The target is a bacterial GIY-YIG domain-containing protein.

Target sequence: MAYFVYILRTSSNTLYTGQTSNLGRRLKDHKEKSSRSAKYIRYFPSFELVYTETFPSRIGAMRRELQLKRWPKAKKEALISSDLKLLKEL

Starting nanobody, numbered sequentially along the chain: QVQLVESGGGLVQAGDSLRLACAASGITSSILDVGWFRQAPGKEREYIARIILITGSTYYADSVKGRYTISRDNAKNTAYLQMNSLKPEDTANYYCAAASNIRGGSFEEYYDYWGQGTQVTVSS

Co-folded model of the target and the binder:
Amino acid sequence: MAYFVYILRTSSNTLYTGQTSNLGRRLKDHKEKSSRSAKYIRYFPSFELVYTETFPSRIGAMRRELQLKRWPKAKKEALISSDLKLLKEL
Amino acid sequence: QVQLVESGGGLVQAGDSLRLACAASGITSSILDVGWFRQAPGKEREYIARIILITGSTYYADSVKGRYTISRDNAKNTAYLQMNSLKPEDTANYYCAAASNIRGGSFEEYYDYWGQGTQVTVSS
Repeated sequence: MAYFVYILRTSSNTLYTGQTSNLGRRLKDHKEKSSRSAKYIRYFPSFELVYTETFPSRIGAMRRELQLKRWPKAKKEALISSDLKLLKEL
Repeated sequence: QVQLVESGGGLVQAGDSLRLACAASGITSSILDVGWFRQAPGKEREYIARIILITGSTYYADSVKGRYTISRDNAKNTAYLQMNSLKPEDTANYYCAAASNIRGGSFEEYYDYWGQGTQVTVSS
């Protein structure tokens, strides 16, 4: 079973980091602004999926999600664009 | 493992249309992103279009925007590139590519699997 860490870019150009075992269902929840959607995402008119990372375990994905949530936006942008040199400096 | 096969290339005249297909086989359920690239002789490979399979979102390079349309048929594990109003400068070998993860750019390094290419030649 695969677990995903993902990053959404909101219509206001902010970043949201999440974790799920079912990326399709989670993205549908966010798009439909259901009660299962994150409160933060429901505030914005739209979003775009800009990054995913796959893990074999939920614990690994949860730890990565927590790590990414602590990062400043510039470091997440370097991750999204796969700029490994810049990422290491930030 | 995923294998990609492009088809639909050929020789056409300027102003014509062509439809390319990218058929995927193997463990296709892991694919999240399909892109199209092209390479003219002696040039670097150029991004042209991508589709995020799970959302249906499509993206295009400025050089083809408005003339090309990317689409999908998930039941057939196939992505399509509809190319309209073709110009001689569109002459290239066209490649489809697939990735099991999403990245924020359209760089060829993001794609894990590549087809062999299909030649499109547009005469004036």

None of these binders has been made or tested, so all structures and binding effects are predictions.

## Step 1: I52T+I54R+N101S+I102K

The binder's Ile52 grazes target Leu49, and Ile54 rests on target Leu23, Gly24 and Leu27. Its Asn101 hydrogen-bonds to target Thr52 and Thr54, while Ile102 lies along the target's Leu49–Thr52 strand. What happens when all four change?

Prediction: Predicted binding is far weaker, and no reliable pose emerges. Placing charges against nonpolar surfaces may hurt, but no single mutation can be blamed.

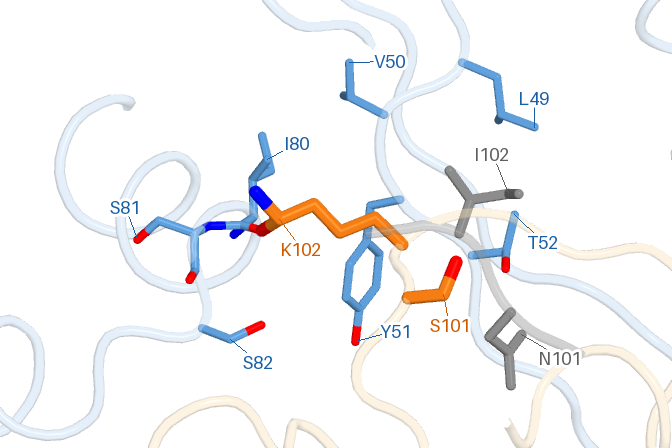
I102K+N101S near target Leu49–Thr52 and Ile80–Ser82, with old side chains gray, new ones orange and target residues blue. Each close-up shows one of several predicted models, with close polar atoms joined by dashes; the description keeps to bonds found in a majority of the models.

## Step 2: I102L

Ile102 in CDR3 packs against target Leu49–Thr52 and pairs backbones with Thr52. Can its isomer leucine substitute?

Prediction: Modelled binding is much weaker, with no dependable pose. Leucine branches farther from the backbone, which may fit poorly against the strand.

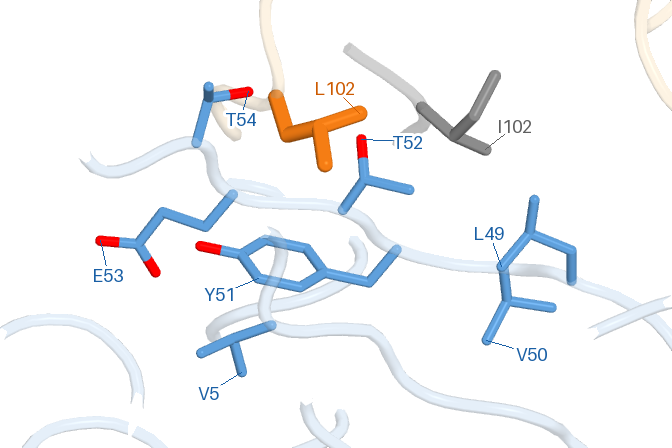
I102L overlaid on the earlier pose, beside target Leu49–Thr54.

## Step 3: R103S

The binder's Arg103 leans on target Tyr51 and hydrogen-bonds to the backbone of target Thr52. What does serine do here?

Prediction: It leaves computed binding far weaker and the pose uncertain. Serine is probably too short to cover the ring or reach that backbone.

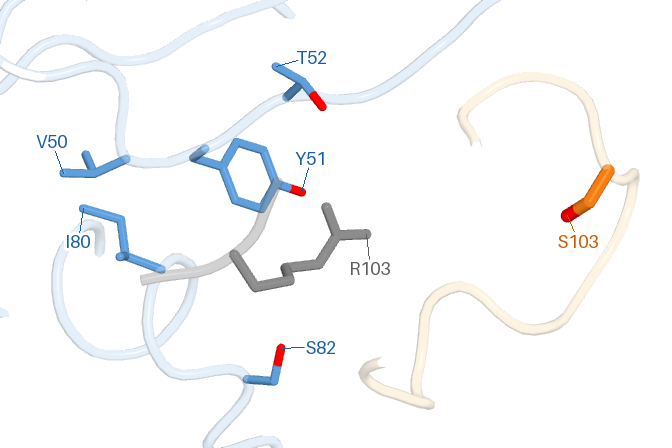
R103S overlaid on the earlier pose, near target Val50–Thr52.

## Step 4: Y110T

The binder's Tyr110 packs against target Ser81 and Ser82, hydrogen-bonding to the former's backbone. How does threonine compare?

Prediction: Expected binding is much weaker, and the starting design remains the running best. No clear pose forms; threonine keeps a hydroxyl but may hold it too far from this target loop.

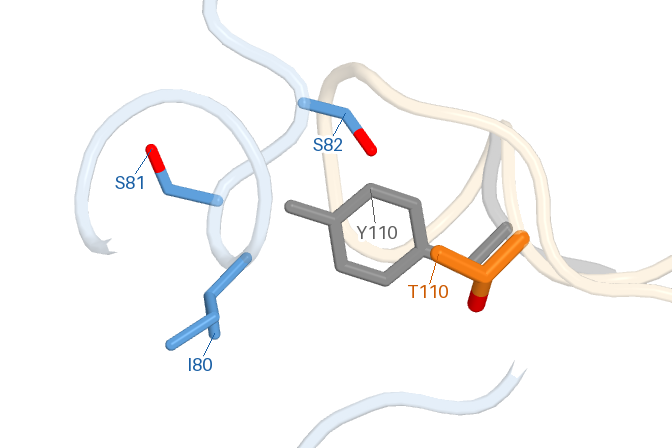
Y110T overlaid on the earlier pose, beside target Ile80–Ser82.

## Step 5: F107K

Phe107 in CDR3 has no consistent contact with the target. Does lysine change anything?

Prediction: Predicted binding becomes far stronger, and F107K joins the running best. Lys107 only brushes target Ser81, so contacts do not explain the gain. A flexible, charged side chain may suit these polar surroundings better.

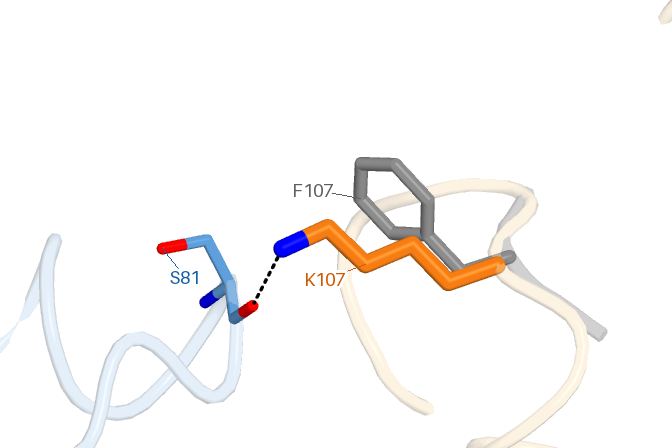
F107K beside target Ser81.

## Step 6: N101Y

The binder's Asn101 hydrogen-bonds to target Thr52 and Thr54 and sits against Thr52 and Glu53. What follows from tyrosine?

Prediction: Much weaker modelled binding follows, with no settled pose. The ring probably cannot fit where the compact amide bridges the threonines.

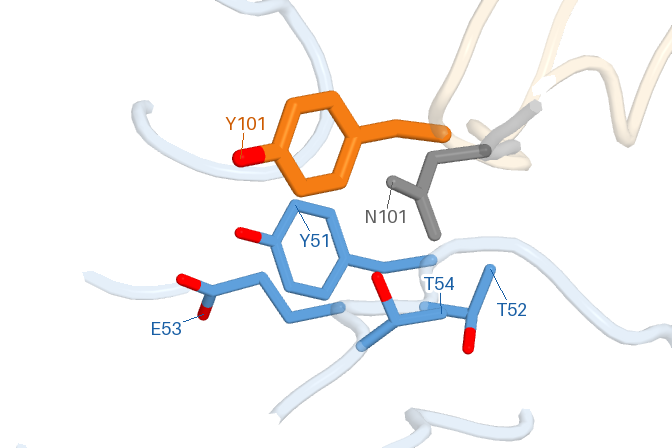
N101Y beside target Tyr51–Thr54.

## Step 7: G104S

The binder's Gly104 makes backbone hydrogen bonds to target Val50 and Ile80. What does adding a small side chain do?

Prediction: Computed binding is weaker, so glycine stays. Ser104 keeps those bonds and adds packing against target Ile80, leaving the loss unexplained by contacts.

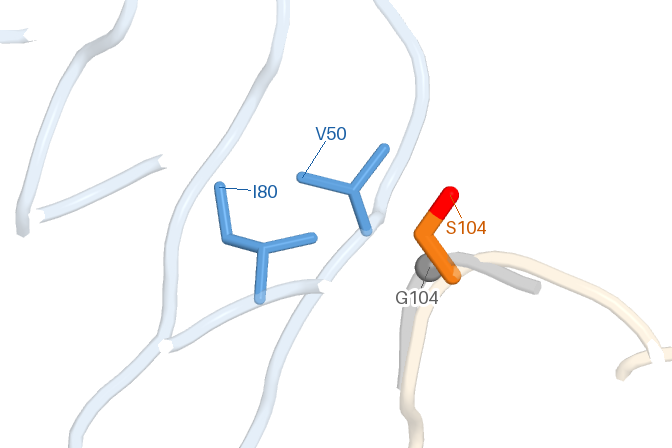
G104S with target Val50 and Ile80.

## Step 8: I102V

The binder's Ile102 still lies along target Leu49–Thr52. How does valine, one carbon smaller, fare?

Prediction: Valine gives stronger predicted binding and enters the running best. It preserves the packing and backbone hydrogen bonds, while binder Thr55 now meets target Leu49. Unlike leucine, valine retains the β-branching that favors strands, and its smaller size may allow closer seating.

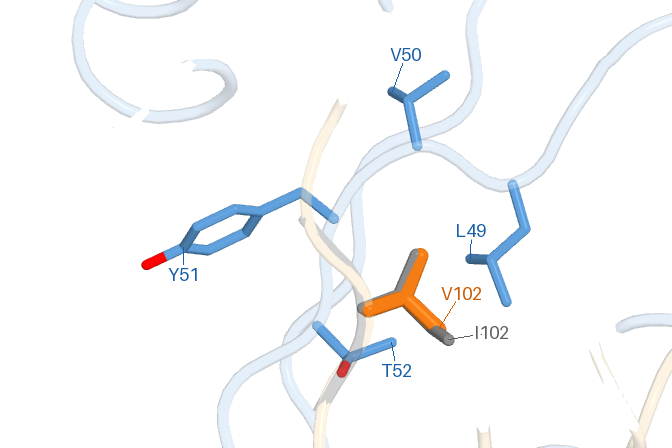
I102V against target Leu49–Thr52.

## Step 9: I31L+S100T+G104P+Y110N

In the binder, Ile31 lacks lasting target contact and Ser100 grazes target Thr54. Gly104 bonds to the target backbone at Val50 and Ile80; Tyr110 does so at Ser81 and rests on target Ser82. What does this combination do?

Prediction: Modelled binding is weaker, and the set is dropped. Leu31 and Thr100 behave like their predecessors, but Asn110 loses steady contact. Pro104 packs against target Ile80 and Ser81 without glycine's hydrogen bonds. Proline's missing backbone NH may contribute, though its effect is not isolated.

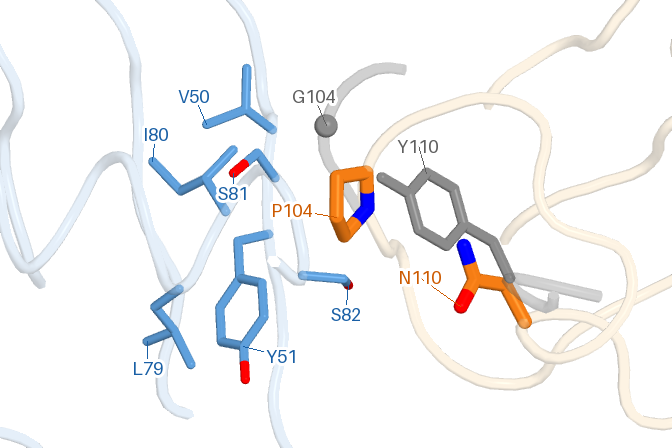
G104P+Y110N near target Val50, Tyr51 and Leu79–Ser82.

## Step 10: Y59L+N101L+R103Y+Y110S

The binder's Tyr59 hydrogen-bonds to target Glu48, and Asn101 to target Thr52 and Thr54. Its Arg103 engages target Tyr51 and Thr52, and Tyr110 target Ser81 and Ser82. How do the replacements compare?

Prediction: Together they make expected binding far weaker, with no trustworthy pose. Removing several hydrogen-bonding groups at once is a plausible cause.

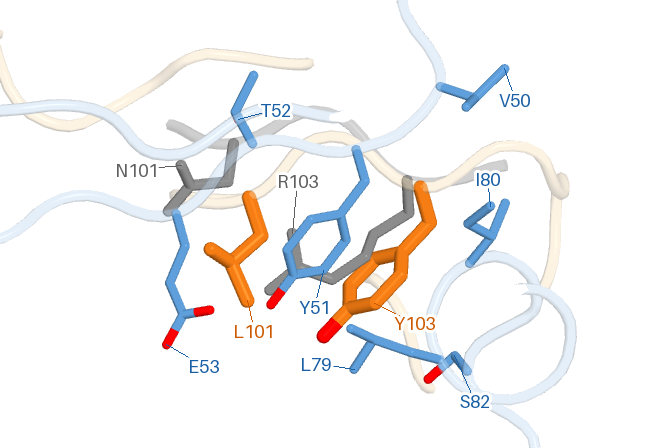
R103Y+N101L near target Val50–Glu53.

## Step 11: I31L+S57R+S100I+Y110N

The binder's Ile31 and Ser57 make no regular target contact, Ser100 skims target Thr54, and Tyr110 meets target Ser81 and Ser82. What results from changing them together?

Prediction: Predicted binding is stronger, and all four pass into the running best. Arg57 forms a salt bridge with target Glu48, Asn110 hydrogen-bonds to target Ser82, and binder Lys107 now bonds to the target backbone at Ser81 and Ser82. Ile100 grazes target Thr52 and Thr54, while Leu31 stays uninvolved. The new polar contacts probably help, but no mutation earns sole credit.

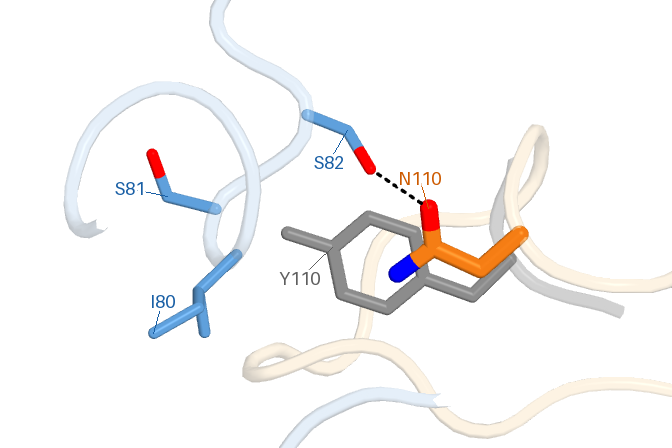
Y110N beside target Ile80–Ser82.

## Step 12: R57S+I100S+V102I+K107F

The binder's Arg57 pairs with target Glu48, Ile100 skims target Thr52 and Thr54, Val102 lines the target strand, and Lys107 bonds to target Ser81 and Ser82. What if all revert?

Prediction: Computed binding is far weaker, so the running best stands. The salt bridge and lysine's hydrogen bonds vanish, while Ile102 keeps the strand contacts. The loss agrees with steps 5, 8 and 11 and probably has several causes.

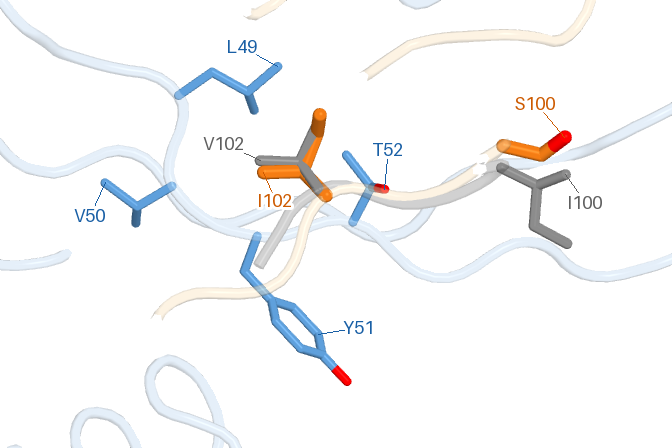
V102I+I100S beside target Leu49–Thr52.

## Step 13: I54A

Ile54 in CDR2 rests on the target's helical Leu23, Gly24 and Leu27. What does trimming it do?

Prediction: Modelled binding is about the same, and isoleucine stays. Ala54 only brushes target Leu27 and Leu49, and binder Lys107 and Asn110 lose their bonds to target Ser82. Neither those bonds nor the helix packing appears essential.

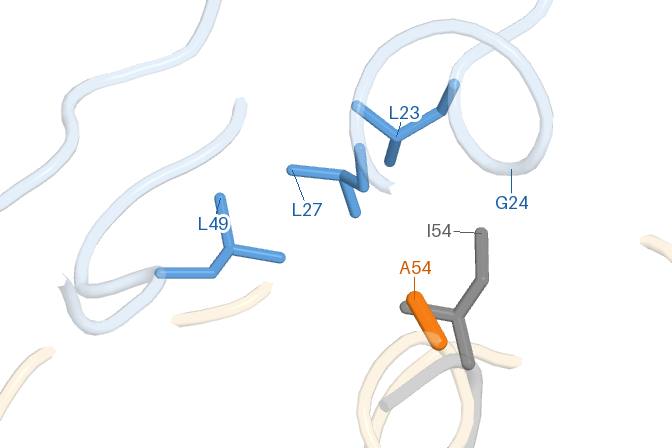
I54A with target Leu23, Gly24, Leu27 and Leu49.

## Step 14: D33V+R57S+V102F+K107F

The binder's Asp33 has no stable target partner. Its Arg57, Val102 and Lys107 engage target Glu48, Leu49–Thr52 and Ser81–Ser82, respectively. How does this set fare?

Prediction: It is discarded, with far weaker predicted binding and an unresolved pose. Phe102 may crowd the strand, but losing arginine and lysine could also account for the result.

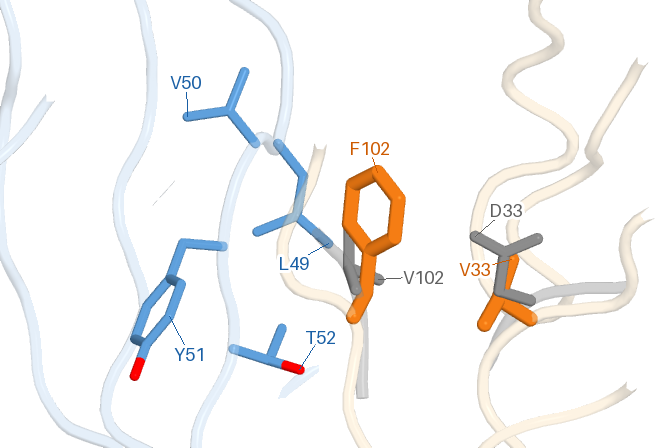
V102F+D33V with target Leu49–Thr52.

## Step 15: V34I

Val34 in CDR1 makes no persistent target contact. Does an extra carbon matter?

Prediction: Expected binding is essentially unchanged, and valine is retained. Ile34 also stays out of the interface, which likely explains the indifference.

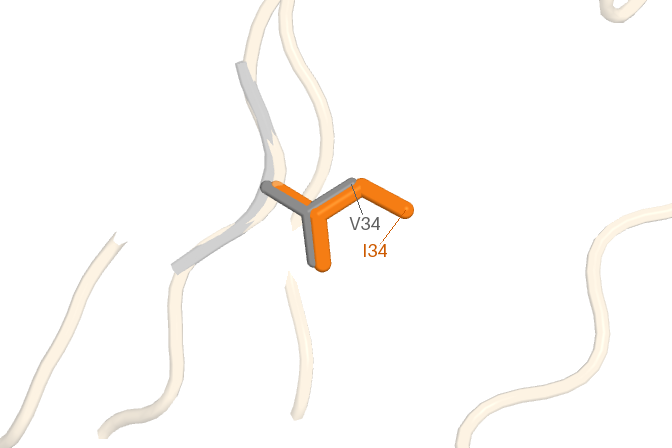
V34I, with no target residue near enough to draw.

## Step 16: G104M

The binder's Gly104 links by backbone hydrogen bonds to target Val50 and Ile80. What does methionine do?

Prediction: Computed binding holds level, so the running best keeps glycine. Met104 packs against both residues but keeps only the Ile80 bond, and binder Val102 loses its packing on target Leu49. Gains may offset losses; since serine fares worse in an earlier background, size alone does not explain this position.

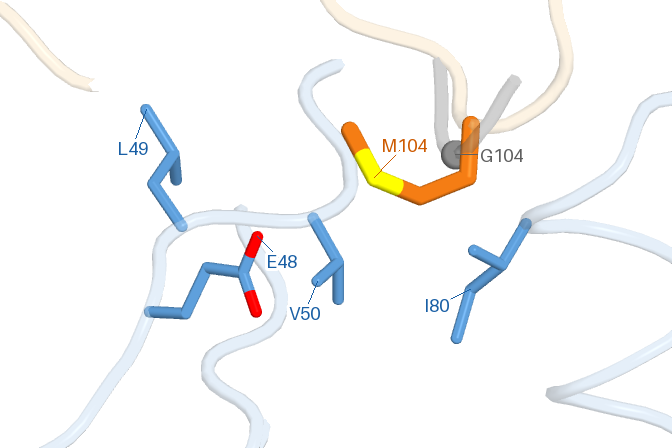
G104M with target Glu48–Val50 and Ile80.

## What the target favors

The best design carries I31L+S57R+S100I+I102V+F107K+Y110N, and its predicted binding is far stronger than the starting design's.

Final sequence: QVQLVESGGGLVQAGDSLRLACAASGITSSLLDVGWFRQAPGKEREYIARIILITGRTYYADSVKGRYTISRDNAKNTAYLQMNSLKPEDTANYYCAAAINVRGGSKEENYDYWGQGTQVTVSS

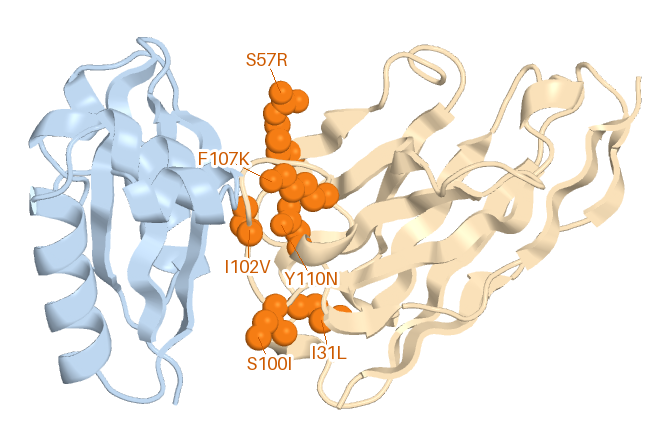
The final complex, with the target pale blue, the binder pale orange and side chains that differ from the start as orange spheres.

The predictions favor a CDR3 fitted closely along the target's Leu49–Thr54 strand. That means a compact hydrogen-bonding Asn101, a small β-branched Val102 and a long Arg103 reaching across target Tyr51. Binder Gly104 adds backbone hydrogen bonds, though methionine is tolerated there.

Around this core, they favor polar partners: binder Arg57 and Tyr59 for target Glu48, and binder Lys107 and Asn110 for target Ser81–Ser82. Of these, only Lys107 has a benefit shown in isolation. Binder positions 34 and 54 accept isoleucine and alanine, respectively, without gain.

The predictions argue against tyrosine at binder position 101, leucine at 102, serine at 103 or 104, phenylalanine at 107 and threonine at 110.